# Fitting a nanobody to a STAS domain

The target is a STAS domain-containing protein from Streptomycetaceae. Its binding site is mostly helical, with adjoining loops, and mixes aliphatic and aromatic side chains with polar and charged ones.

Target sequence: MLITTTIDDGAAVISPRGEIDFDALPGLLAAARELPQSVTQVTWDLRQALFMDIAGLHLLIQQRLACLDTDRTLTVTGLSQQPLRLIRLAQQLFPAGDWGDFLPGGLWATAA

Starting nanobody sequence: QVQLQESGGGLVQPGGSLRLSCAASGFTFSDYAMSWVRQAPGEGREWVSSINHNGSVTWYADSVKGRFTIARDNVKNTLYLLMDSLKSDDTAVYYCAKLDFSYRGDSPLYWGQGTQVTVSS

The predicted pose of the binder on its target:
């Protein structure tokens, strides 16, 4: 797992490359915890993370809570087909998680 | 305290079947989704299957779909994994895991001690 973090004017972009699984989770959480206090916007760019399991769902919820606690905006971009399918399944398995907020533009909630 | 005790592992030939059990205590079992996770020798942990709190929704990793069945008994506080058509690639320690995505916990998953499944001819 390679993790690239760029920070520009209080906006951080965290870009993992590889599979988001339990082995990757400690490094991913550490990358977020190490962001300077001056960061007000956090983007997870998942274009190069083509697979995630349940560890990825945990990452998303933890980042939601951490950003709320620190008054940061959270954006998730670049979700490929497998992560999108997993998030949709999470809506069924964990209905209290507000999983639609991770989807681009919230358009997935309109599919019947 | 959360306690998860896995059992039912063993040595089995390819094509064989096993049923794993996980006895849960120290929490309200029927309030939580549960998972099976496995770890092969020298490998990372691999998610296998999950089931929601009342058993109405299940999901499986592609590697086990159609061969494994997850189930729960909320009266007996027990999680099950029925494994059919076992392959050598299924050789691993299998862990029962409680899922909690809430921020109030130190980890999203609480793991049992595991049970060994060995598939060899």
């Amino acid at each position: 797992m390679l993790i690239t973090t760029t920070i520009d004017d209080g906006a951080a972009v965290i870009s993992p490359r590889g599979e988001i699984d339990f082995d990757a989770l400690p490094g991913l959480l550490a990358a977020a915890r190490e962001l300077p206090q001056s960061v007000t916007q956090v983007t997870w760019d998942l274009r190069q993370a083509l697979f995630m399991d349940i560890a990825g769902l945990h990452l998303l919820i933890q980042q939601r809570l951490a950003c709320l606690d620190t008054d940061r905006t959270l954006t998730v971009t670049g979700l490929s087909q497998q992560p999108l399918r997993l998030i949709r399944l999470a809506q069924q398995l964990f209905p209290a998680g507000d999983w639609g907020d991770f989807l681009p533009g919230g358009l997935w909630a309109t599919a019947a | 305290q959360v306690q998860l005790q896995e059992s039912g592992g063993g040595l089995v030939q390819p094509g064989g079947s096993l049923r794993l059990s996980c006895a849960a205590s120290g929490f309200t079992f029927s309030d939580y989704a549960m998972s099976w996770v496995r770890q092969a020798p020298g490998e990372g942990r691999e998610w296998v299957s999950s089931i929601n709190h009342n058993g109405s929704v299940t999901w499986y990793a592609d590697s086990v779909k159609g061969r494994f069945t997850i189930a729960r008994d909320n009266v007996k506080n027990t999680l099950y994994l029925l494994m059919d058509s076992l392959k050598s690639d299924d050789t691993a320690v299998y862990y029962c895991a409680k899922l909690d995505f809430s921020y109030r916990g130190d980890s999203p998953l609480y793991w049992g001690q595991g049970t060994q499944v060995t598939v060899s001819s």

All structures and binding outcomes here are computational predictions, not laboratory measurements. Numbering is sequential along each chain and follows no antibody scheme. Residues belong to the nanobody unless marked as the target's, and CDR1 to CDR3 are its variable loops. Each mutant is made from and compared with the template, the best design so far.

## CDR2 and the surface around target L93

Problem: V57 rests against target Q92 and L93, while W59 covers target I54, L86, L89 and L93. What does V57W+W59I do?

Solution: Predicted binding is much weaker, and the mutant cannot be placed reliably on the target. Isoleucine may cover too little of the hydrophobic patch, or tryptophan may crowd position 57.

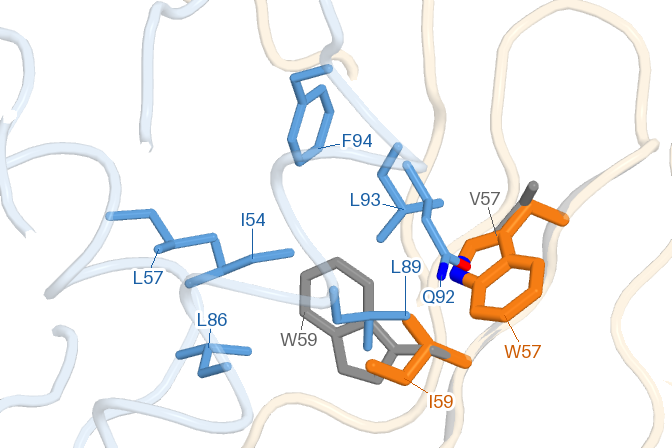
V57W+W59I is overlaid on the template's pose near target I54, L86, L89, Q92 and L93, with old side chains gray, new ones orange and target residues blue. Each close-up shows one of several predicted models, with close polar atoms joined by dashes; the description keeps to bonds found in a majority of the models.

Problem: N52 also lies against target L93. How does N52Y fare?

Solution: The mutation is expected to reduce affinity, and its contacts are uncertain. Tyrosine can pair well with leucine, but here the ring probably needs more room than asparagine leaves.

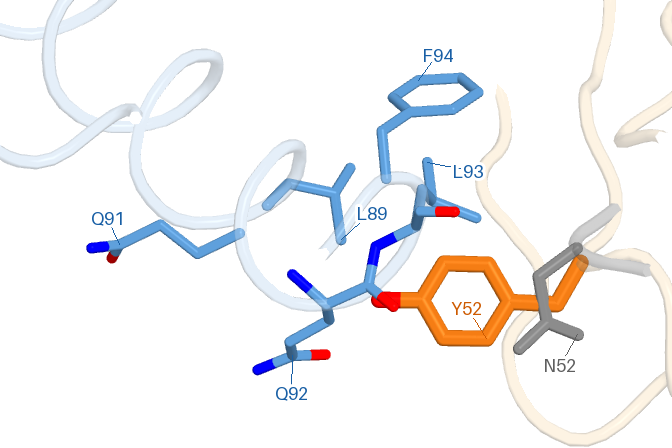
N52Y is overlaid on the template's pose near target Q92, L93 and F94.

Problem: V57 meets target Q92 and L93, whereas P108 in CDR3 has no consistent partner. What follows from V57L+P108E?

Solution: The pair is predicted to destabilize the complex, with no dependable binding geometry. Leucine may fit less neatly than valine, or losing proline may loosen CDR3.

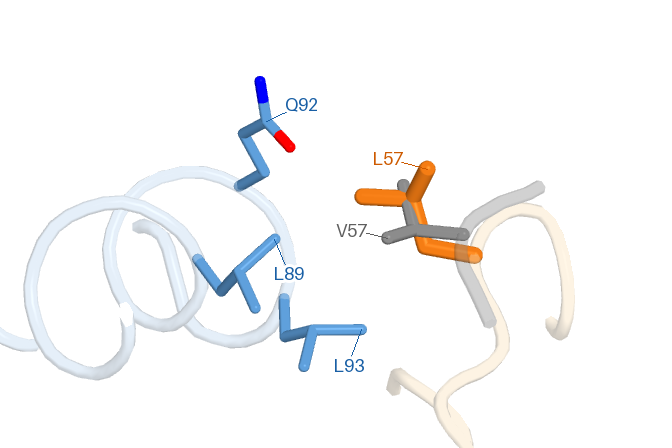
V57L is shown with target L89, Q92 and L93.

## CDR3 and the helix carrying target H58

Problem: F101 sits among target L57, H58, I61 and F94, and S102 makes no lasting contact. What is the effect of F101G+S102D?

Solution: A large reduction in affinity is expected, and no clear pose emerges. Removing the ring plausibly empties a hydrophobic pocket, although the added negative charge may also contribute.

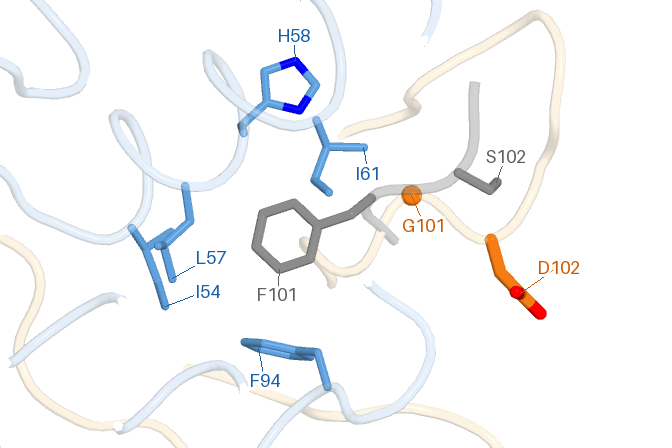
F101G+S102D is overlaid on the template's pose beside target L57, H58, I61 and F94.

Problem: L99 contacts target I54 and F94, while Y103 only grazes target L65. How does L99F+Y103R compare?

Solution: Predicted binding is weaker, and the new contacts cannot be assigned. Phenylalanine may sit awkwardly at 99, but its effect cannot be separated from the arginine's.

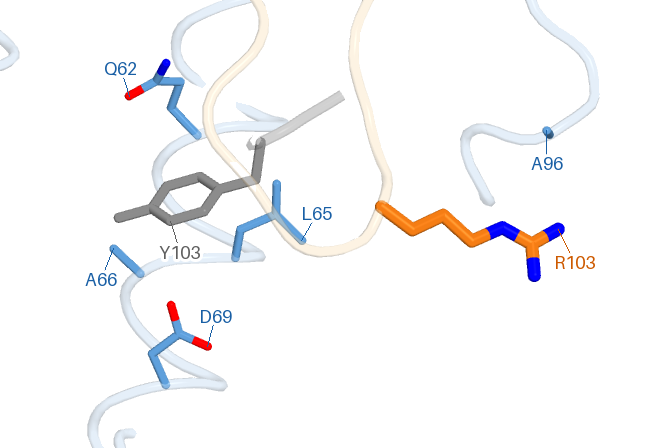
Y103R is overlaid on the template's pose near target Q62, L65 and D69.

Problem: What happens when Y103V alone replaces the ring that skims target L65?

Solution: Expected affinity is essentially unchanged, so the template stays. V103 lies against target D98 instead, and the ring appears dispensable.

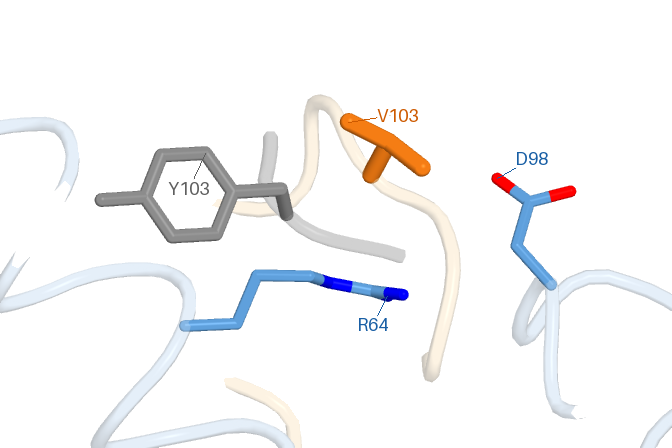
Y103V is shown with target R64 and D98, with the template overlaid on the mutant's pose.

Problem: S102 has no regular partner, and Y103 only brushes target L65. What does shrinking both through S102G+Y103A do?

Solution: This is predicted to destabilize the complex and leaves the pose uncertain. The sparse original contacts do not explain the loss; perhaps glycine makes the loop too flexible.

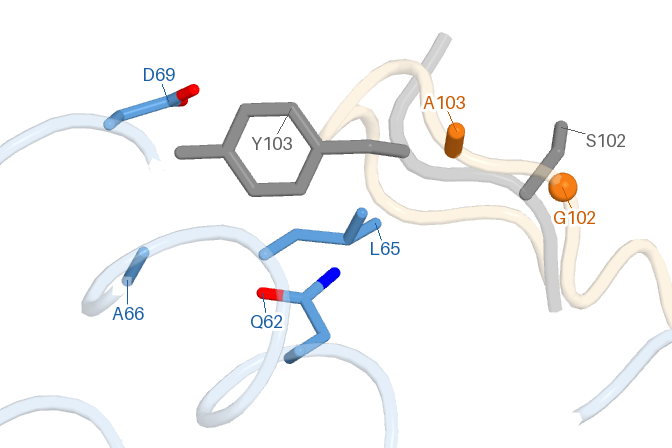
S102G+Y103A is overlaid on the template's pose near target Q62, L65 and D69.

## The loops around target L93 and F94

Problem: I51 lightly touches target L93, and V57 leans on target Q92 and L93. What comes of I51L+V57T?

Solution: Predicted binding is far weaker, with no trustworthy placement. Threonine resembles valine in shape but swaps a methyl for a hydroxyl, which may be costly to bury against leucine. An effect of I51L is not excluded.

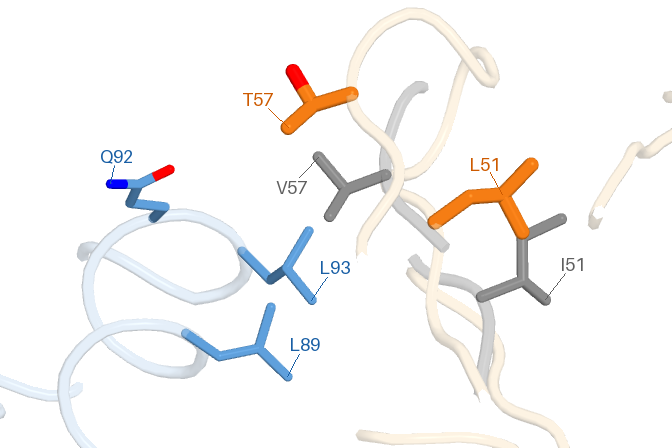
I51L+V57T is shown with target L89, Q92 and L93.

Problem: A33 in CDR1 abuts target F94, and S107 just reaches target H58. How does A33R+S107R fare?

Solution: The mutations are expected to reduce affinity sharply, and no reliable complex is modelled. A long, charged arginine probably cannot fit where alanine meets the target's ring, though either mutation could be responsible.

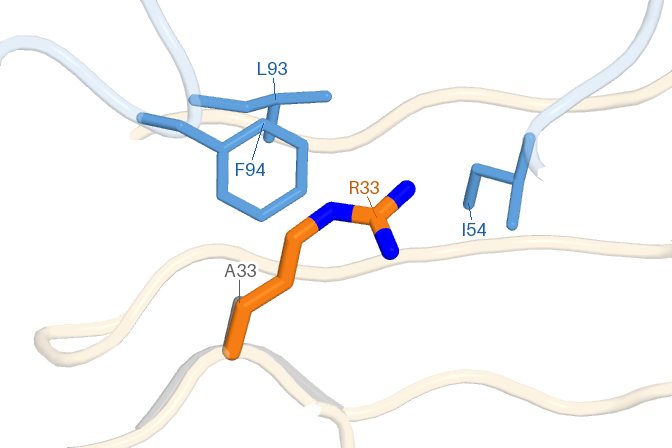
A33R is overlaid on the template's pose beside target I54, L93 and F94.

Problem: The template is still the starting design, with L99 against target I54 and F94. What does L99Y do?

Solution: Predicted binding is much stronger, and this mutant becomes the template. Y99 keeps the contact with target I54, while S50 now meets target L93. The tyrosine may reseat the neighboring loops. Since phenylalanine fares worse in L99F+Y103R, the hydroxyl could matter, but the contacts reveal no partner for it.

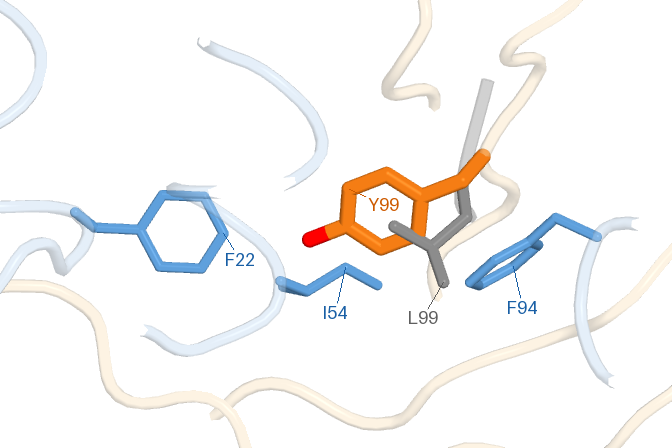
L99Y is shown with target F22, I54 and F94.

## CDR2 and the CDR3 edge near target L65

Problem: In this template Y103 lies on target L65 and L68, and I51 still grazes target L93. What is the effect of I51L+Y103F?

Solution: Predicted stability is about the same, and neither mutation is kept. L51 still skims target L93, and F103 only brushes target H58, Q62 and L65. L109 gains target F22 as S50 loses target L93. The tolerance of L51 here suggests that threonine is the main liability in I51L+V57T.

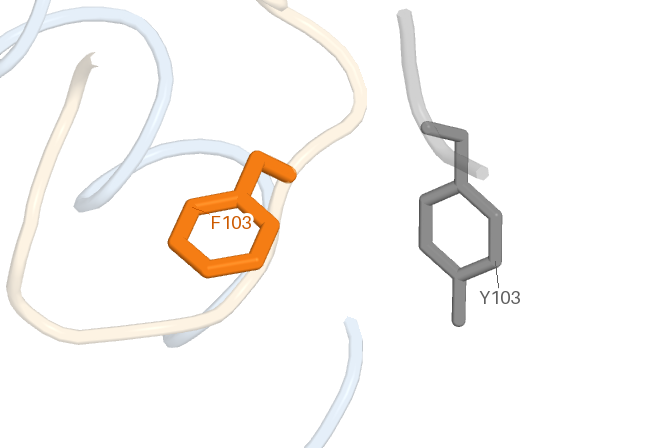
Y103F is shown with the template overlaid on the mutant's pose and no target residue near enough to draw.

Problem: Y103M puts a flexible chain in place of the ring on target L65 and L68. How does the complex respond?

Solution: Expected affinity hardly moves, so Y103 stays. M103 reaches target R64 and D98, W47 picks up target F22, and S50 loses target L93. These exchanges seem to balance.

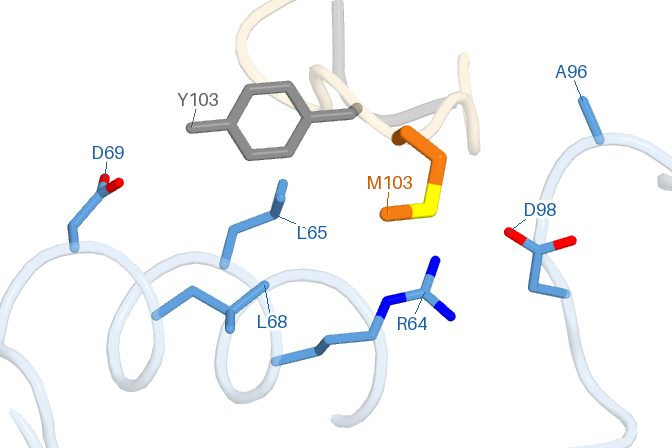
Y103M is shown with target R64, L65, L68 and D98.

Problem: S50 touches target L93, and Y103 rests on target L65 and L68. What does S50V+Y103R do?

Solution: The pair is predicted to stabilize the complex, and both mutations enter the template. V50 contacts target I54, L93 and F94, while R103 forms a salt bridge with target D98. W47 trades target D53 for target F22, and W59 loses target L93. Valine plausibly suits its nonpolar surroundings better than serine does, but this mutant isolates neither mutation.

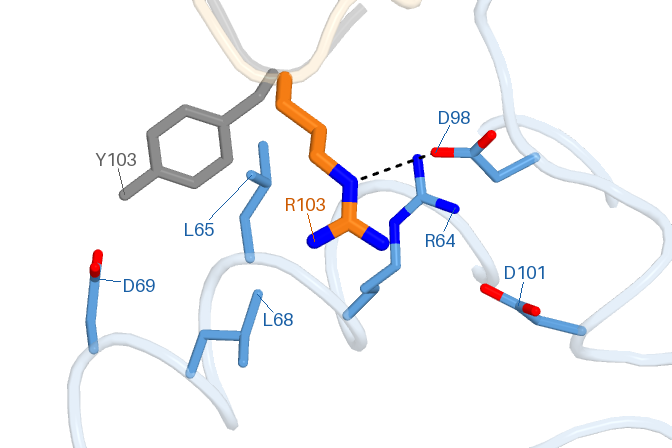
Y103R is shown with target R64, L65, L68, D98 and D101.

## CDR3 between target H58 and D98

Problem: Y99 now contacts target I54 and F94, and F101 sits among target L57, H58, I61, F94 and W99. What follows from Y99G+F101M?

Solution: The mutations are expected to enhance affinity and are carried forward. G99 only grazes target F94, but M101 retains all of phenylalanine's partners. S102 gains target A96, L109 meets target H58, and D106 hydrogen-bonds to that histidine. Although tyrosine improves on leucine in the earlier setting, glycine and a pliable methionine together may let CDR3 settle differently.

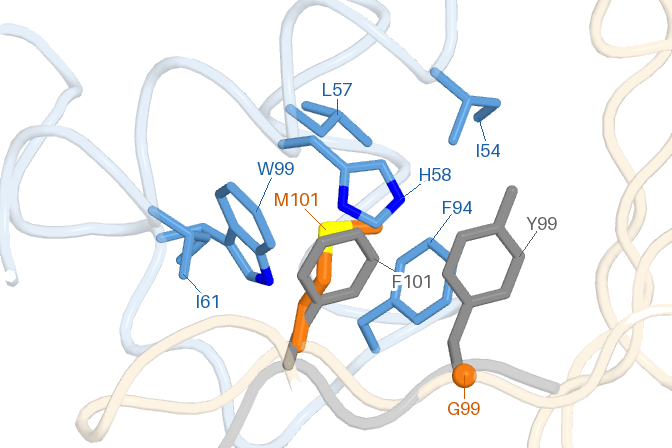
Y99G+F101M is shown with target I54, L57, H58, I61, F94 and W99.

Problem: R103 now forms salt bridges with target D98 and D101, shares a backbone hydrogen bond with target A96, and lies near the like-charged target R64. How does R103H fare?

Solution: Predicted binding is about equal, and the template keeps arginine. H103 preserves the backbone bond without the salt bridges, and V37 loses target F22. The bridges may be worth little, or relief from repulsion by target R64 may offset their loss.

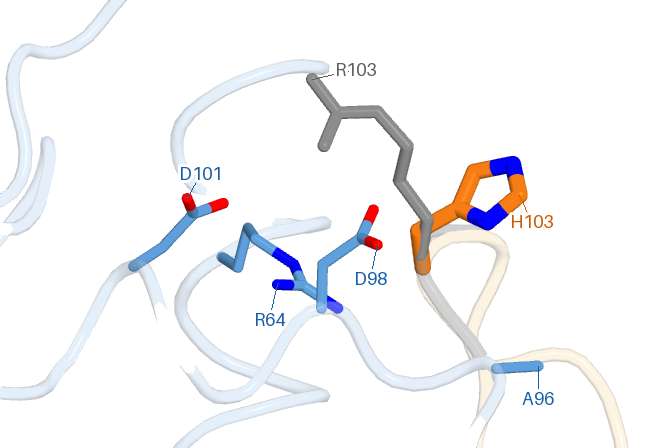
R103H is shown with target R64, A96, D98 and D101.

## Side chains facing target L93 and F94

Problem: A33 presses against target F94, which G99 scarcely reaches. What is the effect of A33D+G99L?

Solution: The complex is predicted to be greatly destabilized, and its geometry is unresolved. Aspartate may bury a charge against the aromatic ring. Leucine is accommodated at 99 in the starting design but might crowd the remodelled loop.

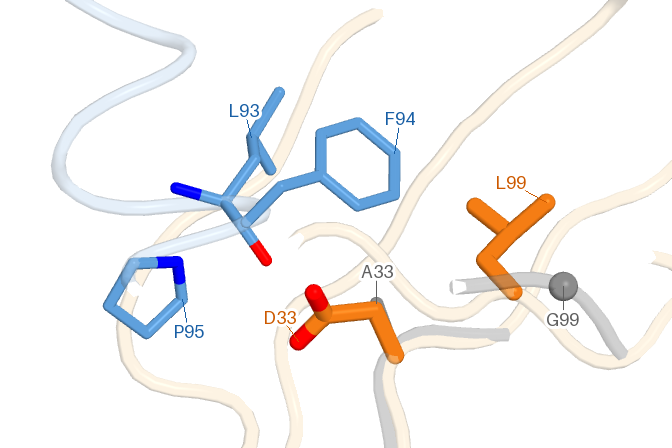
A33D+G99L is overlaid on the template's pose beside target L93, F94 and P95.

Problem: V50 nestles against target I54, L93 and F94, while I51 brushes target L93. What does V50M+I51V do?

Solution: Predicted binding is much weaker, with no credible pose, so the template stands. Methionine may be too long for valine's niche, or the shorter residue at 51 may give CDR2 less support.

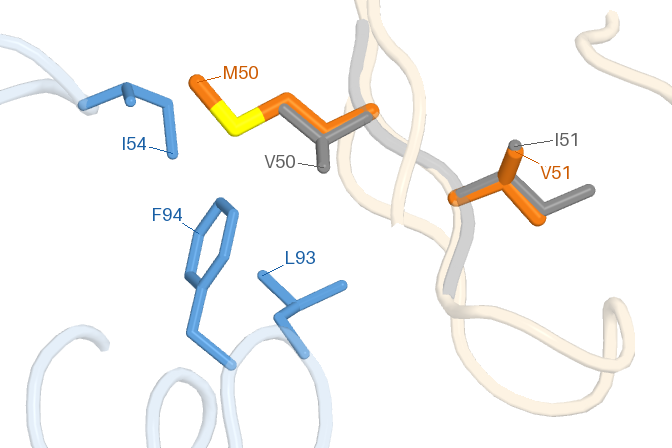
V50M+I51V is overlaid on the template's pose beside target I54, L93 and F94.

## The whole interface

The best design carries S50V+L99G+F101M+Y103R relative to the start. Its predicted binding is much stronger, and its interface is modelled with confidence.

Final sequence: QVQLQESGGGLVQPGGSLRLSCAASGFTFSDYAMSWVRQAPGEGREWVSVINHNGSVTWYADSVKGRFTIARDNVKNTLYLLMDSLKSDDTAVYYCAKGDMSRRGDSPLYWGQGTQVTVSS

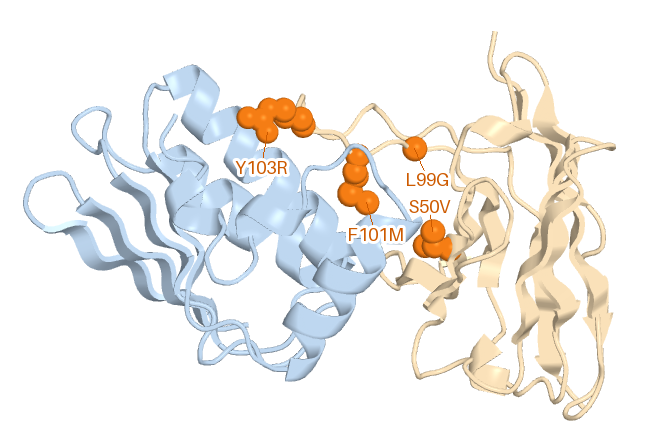
The final complex shows the target in pale blue, the nanobody in pale orange and the side chains that differ from the start as orange spheres.

The predictions favor close hydrophobic coverage of target I54, L89, L93 and F94. This comes from compact side chains at A33, V50, N52 and V57 beside the broad ring of W59. Position 101 appears to need a sizeable nonpolar residue, such as methionine or phenylalanine, among target L57, H58, I61, F94 and W99. Framework residues V37, R45, W47 and W111 surround target F22, and D106 and L109 engage target H58, though no mutant tests these positions.

Position 99 seems to depend on its neighbors: tyrosine is favored over leucine in the starting design, and glycine is favored when it arrives with M101. Position 103 accepts varied side chains, and its salt bridges appear optional.

The predictions disfavor tyrosine at 52. On the less direct evidence of paired mutations, they also argue against charge at 33, a long side chain at 50, extra bulk or polarity at 57, a smaller residue at 59, and glycine at 101 or 102.